# Covering a strand and its neighboring helices on YbgC

The surface this binder covers on the Helicobacter acyl-CoA thioesterase YbgC has two main parts: a β-strand with backbone groups available for hydrogen bonding, and a helical patch beside it. The binder is a 69-residue miniprotein. All structures and binding outcomes here are computed, and none is measured in an experiment.

Target sequence: MRCRVYYEDTDSEGVVYHANYLKYCERARSEFFFKQNVLPENEEGVFVIRSIKADFFTPASLGQVLEIRTQIKELRKVFVVLFQEIYCIQNASLEPMKPFKVFASEIKFGFVNRSTYSPIAIPKLFKELLNAI

Starting binder: RSVREALRENPGRQQLIIEFVPAPPDPETGEPLLLATIIVRHEEDGEEVTALEEEIVIAANQRQAVLLE

The predicted pose of the binder on its target:
């Protein structure tokens, strides 16, 4: 998945605000469900973040194009662990540049009952969509 | 002190670690609660430095507020 950095994404110093890297990653992983016309939730349950370990490297800036890369690290009955990276692959200009790493995160999601937030089994369809990443 | 402030104060590579662990429900309301552990750290001269370390109890529906702070 690719996106561009706009003014709304940047802080007063002209770099992407740290929480927006998490938003880019959320959009990228949600698209694996949406491109199959499936919501990442059902009547019984929803994915919730259990933990994040995030590394911030070189910040991205206005007009840059970012590429979000997603991998499955672990998929179990009631949780999934994803590893997501963000690279800057283009500047605002068309001049060639060497891609550089902006952000990386390991994110653990639990599937939980919507009311109690107790762990419940990830639906088979959702496991199939996650395995197709 | 917030996650945003901790990350901005230290240039270079930084790390954010957040964990949410179930806590006993609110005894008055029955509301699901979480213990959120938040760590921000970086390296200085090859050594790990902790810029922020907090533990807070939140409502289960407040995970996003922690991530955005």
């Amino acid at each position: 998945m690719r996106c561009r950095v706009y003014y709304e994404d940047t802080d007063s110093e002209g770099v992407v605000y740290h929480a927006n890297y998490l938003k880019y990653c959320e959009r990228a992983r949600s698209e694996f469900f949406f491109k199959q016309n499936v919501l990442p939730e059902n009547e019984e349950g929803v994915f919730v973040i259990r933990s994040i370990k995030a590394d911030f490297f070189t910040p991205a800036s206005l007009g840059q194009v970012l590429e979000i890369r997603t991998q499955i690290k672990e998929l179990r009955k009631v949780f999934v662990v994803l590893f997501q990276e963000i690279y800057c692959i283009q500047n605002a200009s068309l001049e060639p540049m060497k891609p550089f790493k902006v952000f990386a995160s390991e994110i653990k999601f639990g599937f939980v009952n919507r009311s109690t937030y107790s762990p419940i089994a990830i639906p088979k369809l959702f496991k199939e969509l996650l395995n197709a990443i | 002190r917030s996650v945003r402030e901790a990350l901005r104060e230290n240039p270079g590579r930084q790390q954010l670690i957040i964990e949410f662990v179930p806590a006993p429900p609110d005894p008055e309301t029955g509301e699901p609660l979480l213990l959120a552990t938040i760590i921000v750290r970086h390296e200085e001269d090859g050594e790990e430095v902790t810029a922020l370390e907090e533990e807070i109890v939140i409502a289960a529906n407040q995970r996003q507020a922690v991530l955005l702070e």

The binder's first strand pairs with the target strand: binder Gln14, Leu16, Ile18 and Phe20 make backbone hydrogen bonds with target Phe56, Ala54, Ile52 and Arg50, respectively. Its first helix lies against target Tyr17 and His18, and its second reaches target Leu22, Val48, Ile49 and Ile52.

Each mutant is made from, and compared with, the best design so far, called the parent. Swaps come in pairs, so explanations that single out one are inferences.

## The paired strand and its flanking arginines

The first mutant carries Gln14→Pro and Ile17→Val, and is predicted to bind about as strongly as the parent. Proline has no amide hydrogen, but its carbonyl can still accept a hydrogen bond. It keeps the backbone link to target Phe56 and also rests against that residue. Val17, like isoleucine, only grazes target Ile52 and Lys53, while binder Arg13 loses its salt bridge to target Asp55. The parent stays.

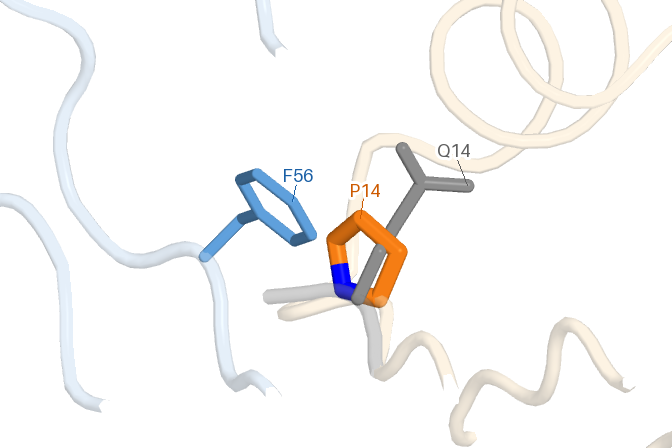
Gln14→Pro beside target Phe56, with the old side chain in gray, the new one in orange and the target in blue. Each close-up shows one of several predicted models, with close polar atoms joined by dashes; the description keeps to bonds found in a majority of the models.

With Arg8→Tyr and Leu16→Phe installed, the design is predicted to be a poorer binder. Tyr8 gives up salt bridges to target Asp11 and Glu13 for a hydrogen bond to Asp11 and contact with His18. Phe16 keeps the strand pairing and lies against target Ala54 and Phe56, but binder Val3 and Leu67 lose contact with target His18 and Leu22, respectively. The rings may be nudging the binder's helices out of place. Neither swap is kept.

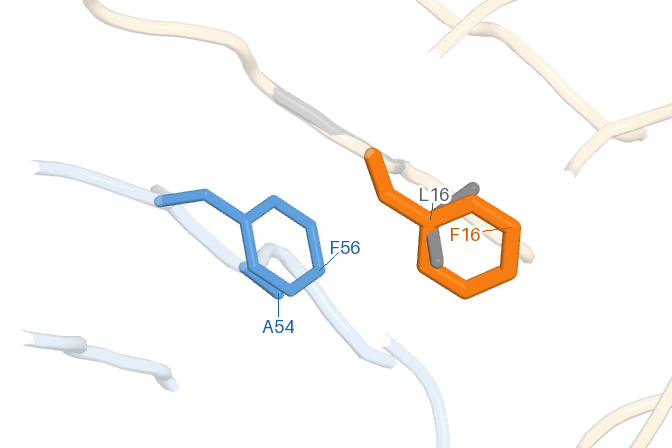
Leu16→Phe with target Ala54 and Phe56.

When Arg8→Leu and Ile17→Lys are present, the binder's modelled hold stays about the same, and the parent is retained. Leu8 also forfeits the salt bridges, and Lys17 hardly reaches the target. Those bridges therefore look dispensable, which suggests that the previous mutant suffers from added bulk more than from lost charge.

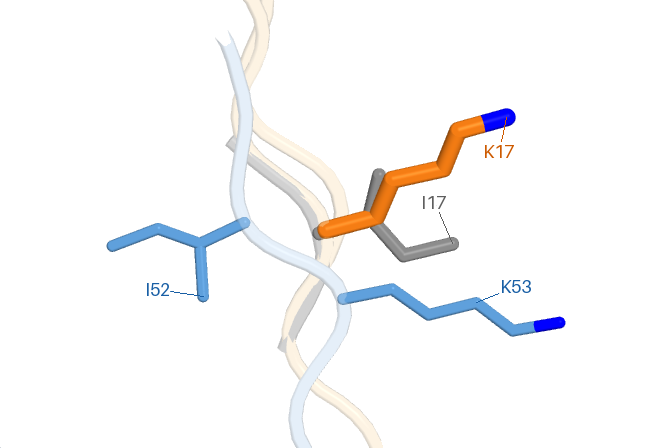
Ile17→Lys with target Ile52 and Lys53.

The thing to know about Arg8→Lys with Arg63→Leu is that it leaves predicted binding essentially alone. Lys8 retains the salt bridge to target Asp11. Leu63 cannot make arginine's hydrogen bond to the backbone of target Ile49, and it leaves target Val48, but nonpolar contact with Ile49 may compensate. The parent is unchanged.

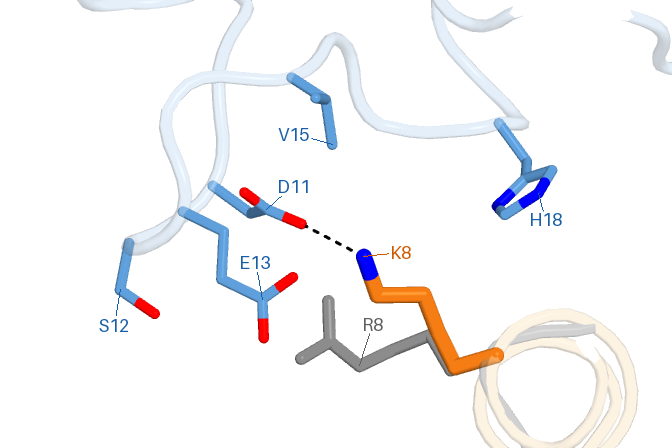
Arg8→Lys near target Asp11, Glu13 and His18.

Assessed for binding, the Ile17→Glu and Ile18→Val mutant is predicted to be stronger than the parent. Glu17 now lies against target Lys53, putting an acidic side chain by a basic one, although no salt bridge appears. Val18 keeps its backbone bond to target Ile52 and nestles against it. Binder Leu68 also settles onto target Ala19, Leu22 and Lys23, though binder Leu16 and Leu67 lose some contact. Either swap could be responsible, and both pass into the new parent.

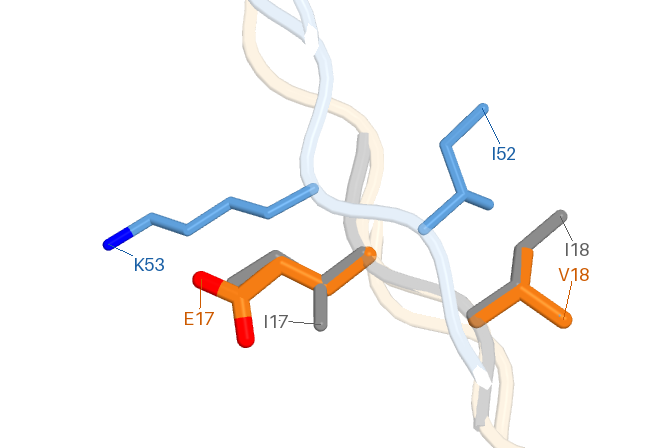
Ile17→Glu and Ile18→Val with target Ile52 and Lys53.

## The helical patch and the binder's periphery

With Arg4→Lys and Leu67→Ile installed, the mutant is computed to be a roughly equivalent binder. Lys4 lacks the steady target contact that arginine makes, whereas Ile67 engages target Ile49 and Ile52, which leucine only brushes in this parent. A loss on one helix may offset a gain on the other, or neither may matter much. The swaps are set aside.

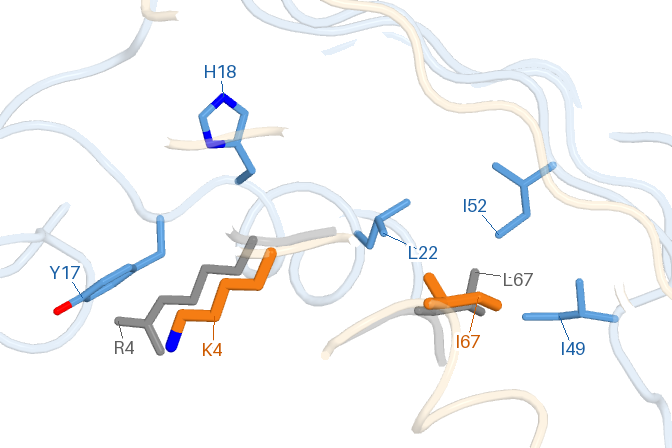
Arg4→Lys and Leu67→Ile with target Tyr17, His18, Leu22, Ile49 and Ile52.

Given Val3→Ile and Leu68→Tyr, the binder's hold is predicted to tighten. Ile3, larger by one carbon, sits against target His18, which valine scarcely reaches in the parent. Tyr68 covers the same target residues as leucine: Ala19, Leu22 and Lys23. Its broad ring plausibly suits this surface of nonpolar side chains and lysine's hydrocarbon stem. Binder Leu16 also regains contact with target Phe56. This mutant becomes the parent, with the credit belonging to the pair.

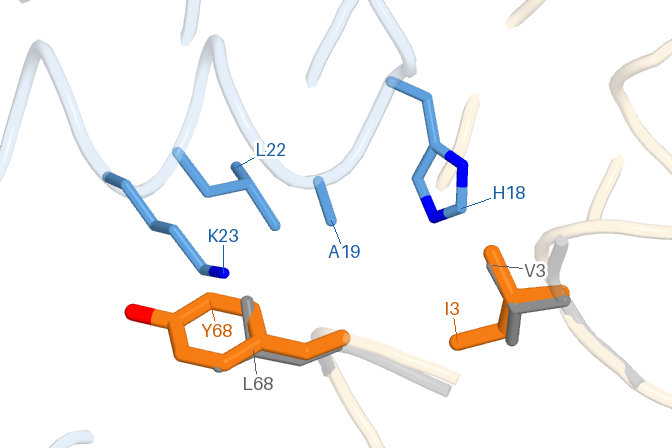
Val3→Ile and Leu68→Tyr with target His18, Ala19, Leu22 and Lys23.

The effect of Arg63→Tyr with Tyr68→Arg is to weaken the predicted interaction greatly. Tyr63 touches target Ile49 but loses the hydrogen bond to its backbone, and Arg68 finds no stable partner. Binder Ile3 and Leu16 also slip from target His18 and Phe56. Since position 63 tolerates leucine, the vacated helical patch is the likelier cause, though tyrosine at 63 may carry its own cost. The parent stays.

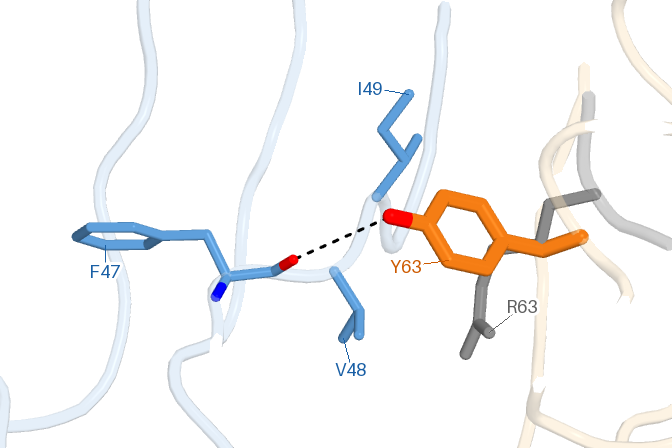
Arg63→Tyr with target Phe47, Val48 and Ile49.

The mutant bearing Glu55→Gln and Ala59→Pro is expected to bind about as strongly as the parent. Both positions lie on the binder's third strand and make no lasting contact with the target before or after, which fits the outcome. Neither swap is carried forward.

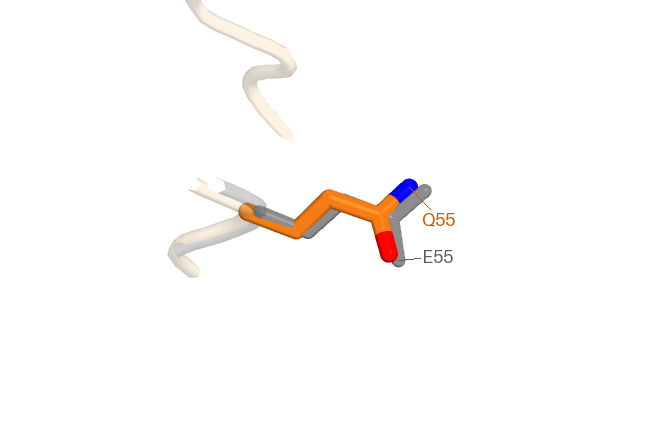
Glu55→Gln on the binder, with no target residue close enough to draw.

With Arg4→Asn and Leu7→Ile installed, the design is predicted to be an inferior binder and is dropped. The contacts do not readily explain this. Asn4 trades a hydrogen bond to target Tyr17 for hydrogen bonds to His18, and Ile7 meets target His18 and Phe56 just as leucine does. One possibility is that both new residues are less comfortable in a helix than those they replace.

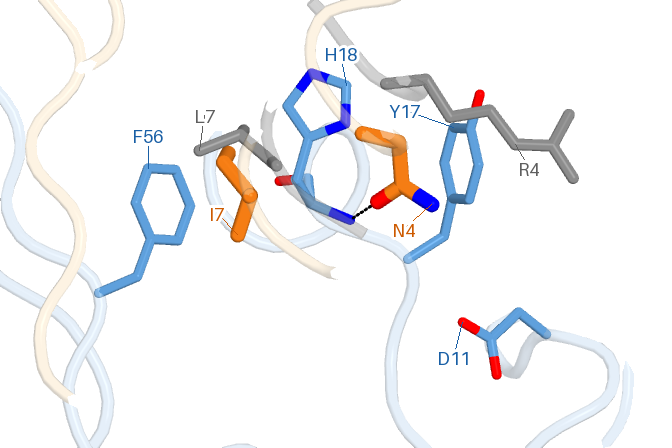
Arg4→Asn and Leu7→Ile with target Asp11, Tyr17, His18 and Phe56.

When Glu17→Lys and Glu69→Met are present, the predicted hold changes little, and the parent stands. Lys17 largely withdraws from target Lys53, and the binder's terminal residue only skims target His18 in either form. Because reversing the charge at position 17 is tolerated here, charge attraction is a doubtful explanation for the earlier gain with Glu17 and Val18.

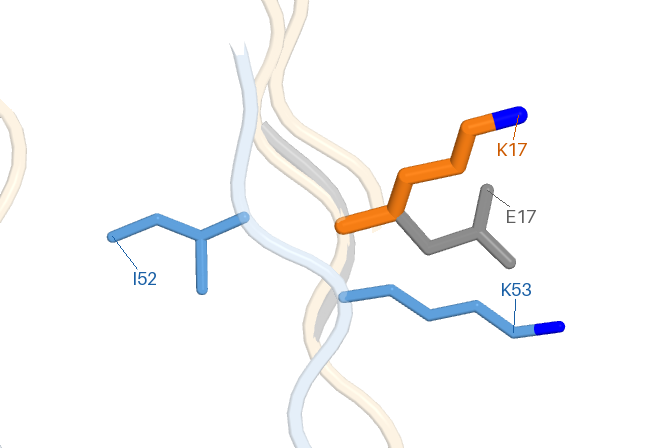
Glu17→Lys with target Ile52 and Lys53.

The thing to know about Glu55→Gln with Tyr68→His is that it weakens the modelled interaction. Gln55 remains away from the target and has already appeared in a neutral mutant, so the evidence points to position 68. Histidine keeps contact with target Ala19 and Lys23 but loses Leu22, suggesting that a smaller, more polar ring covers the patch less well. Tyr68 stays.

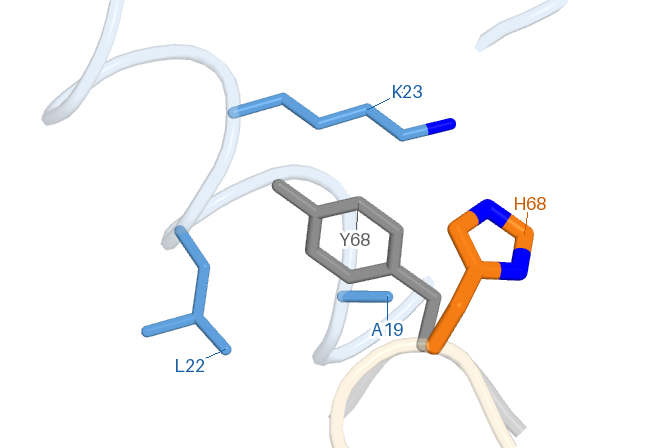
Tyr68→His with target Ala19, Leu22 and Lys23.

## Where the strand and helices meet

Assessed against the parent, the Glu19→Gln and Phe20→Met mutant is predicted to bind less strongly. Gln19 eases away from target Ser51. Met20 preserves the backbone bond to target Arg50 but loses phenylalanine's contact with Ile49, and binder Arg63 loses its hydrogen bond to that same residue. A flexible chain may support this end of the strand less well than a rigid ring. Both swaps are discarded.

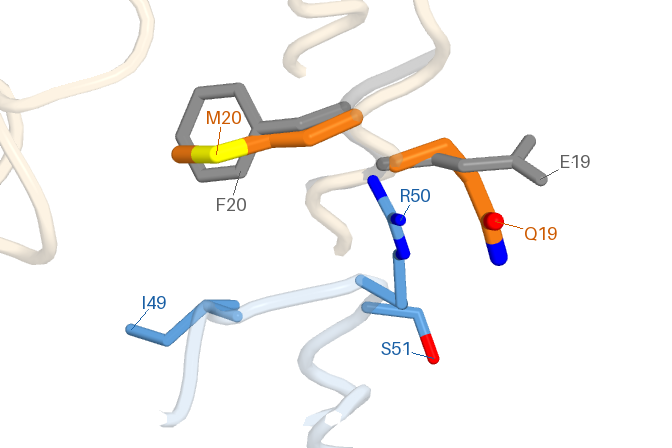
Glu19→Gln and Phe20→Met with target Ile49, Arg50 and Ser51.

With Arg4→Thr and Leu67→Tyr installed, the prediction is a far poorer binder. Thr4 loses touch with target Tyr17. Tyr67 reaches target Leu22 and Ile49 in addition to Ile52, yet binder Ile3 and Leu16 come away from target His18 and Phe56. Losing contact at position 4 is tolerated in the lysine mutant, so the bulky Tyr67 may be wedging the surfaces apart, although threonine could also unsettle the first helix. The parent is retained.

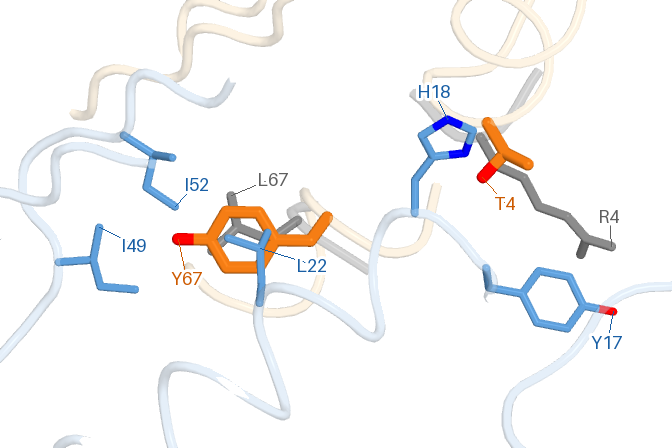
Arg4→Thr and Leu67→Tyr with target Tyr17, His18, Leu22, Ile49 and Ile52.

Given Leu7→Glu and Tyr68→Arg, the binder's hold is predicted to loosen drastically, and the mutant is rejected. The binder cannot be placed reliably on the target, so its new contacts are unknown. In the parent, Leu7 covers target His18 and Phe56 while Tyr68 covers the patch around target Leu22. Putting charges at both sites probably removes nonpolar support from both helices.

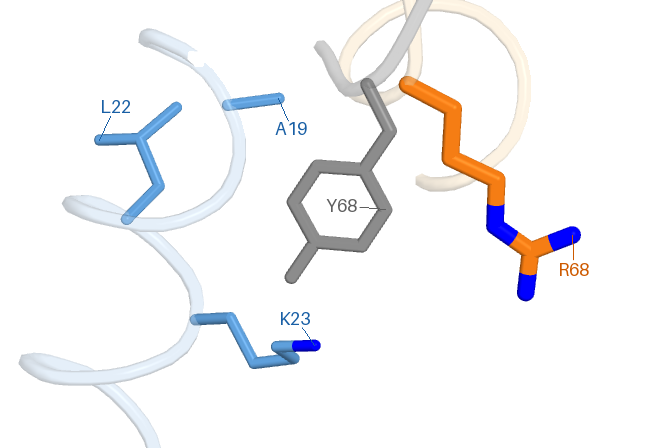
Tyr68→Arg with target Ala19, Leu22 and Lys23.

Together, Arg4→Gln and Val18→Tyr leave the predicted strength of the interaction about where it is. Gln4 replaces the hydrogen bond to target Tyr17 with bonds to Asp11 and His18. Tyr18 keeps the strand pairing and leans on target Ile52, while binder Glu19 and Tyr68 lose contact with target Ser51 and Ala19, respectively. New hydrogen bonds evidently need not bring a net gain. The parent stays.

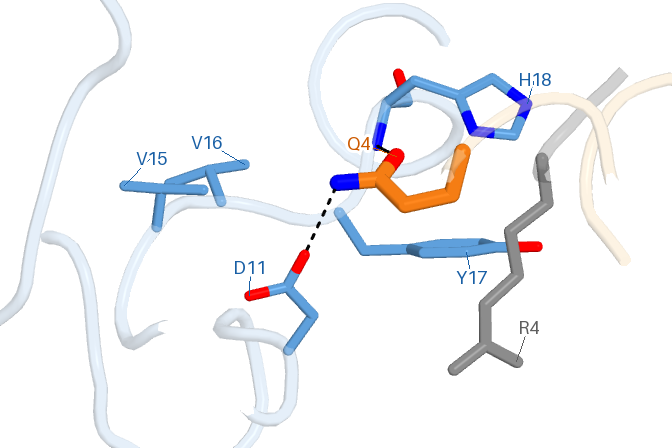
Arg4→Gln near target Asp11, Tyr17 and His18.

The mutant with Gln15→Trp and Phe20→Ile is computed to bind far less strongly than the parent. Trp15 lies against target Asp55 without glutamine's hydrogen bond, which may leave that carboxylate shielded from water and short of a partner. Ile20 retains the backbone bond to target Arg50 and contact with Ile49, though with a different shape. Binder Ile3, Leu16 and Glu17 all lose contacts, suggesting a wider shift that either swap could cause. Neither is kept.

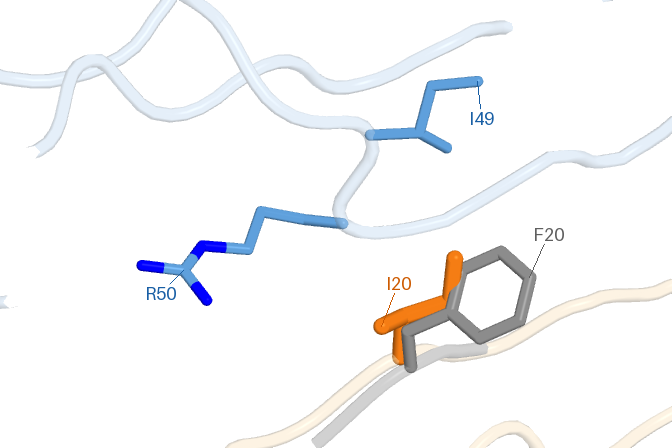
Phe20→Ile with target Ile49 and Arg50.

## The whole interface

The best design overall carries Val3→Ile, Ile17→Glu, Ile18→Val and Leu68→Tyr. It is predicted to bind far better than the starting binder, and its interface is modelled with confidence.

Final binder: RSIREALRENPGRQQLEVEFVPAPPDPETGEPLLLATIIVRHEEDGEEVTALEEEIVIAANQRQAVLYE

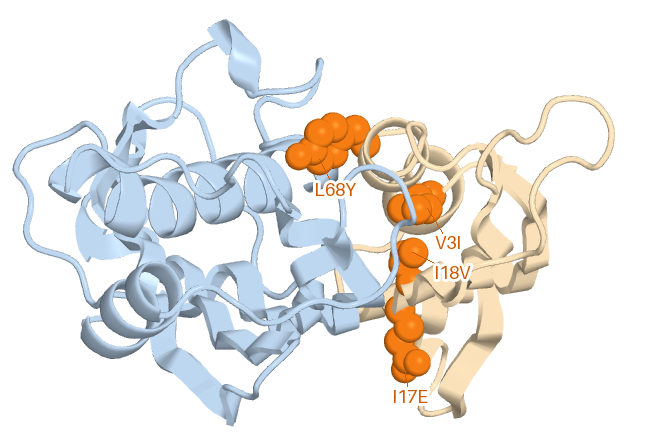
The final complex, with the target in pale blue, the binder in pale orange and the side chains that differ from the start as orange spheres.

The predictions favor a binder that pairs its backbone with the target strand from Arg50 to Phe56 and supports that pairing with well-fitted nonpolar side chains. The clearest preference is at binder position 68, where tyrosine spans target Ala19, Leu22 and Lys23. Paired swaps give less certain support for Ile3 and Leu7 against target His18, Leu16 against target Phe56, aromatic Phe20 against target Ile49, and leucine or isoleucine at position 67 against target Ile52. They also favor keeping Gln15 as a hydrogen-bond partner for target Asp55.

Binder positions 4, 8, 17, 18 and 63 each accept quite different side chains in at least some mutants, and the salt bridges from position 8 appear optional. The predictions argue against charge at binder positions 7 and 68, histidine at 68, large rings at 15, 16 and 67, and removal of the ring at 20. They favor side chains sized so that the strand and both helices can sit against the target together.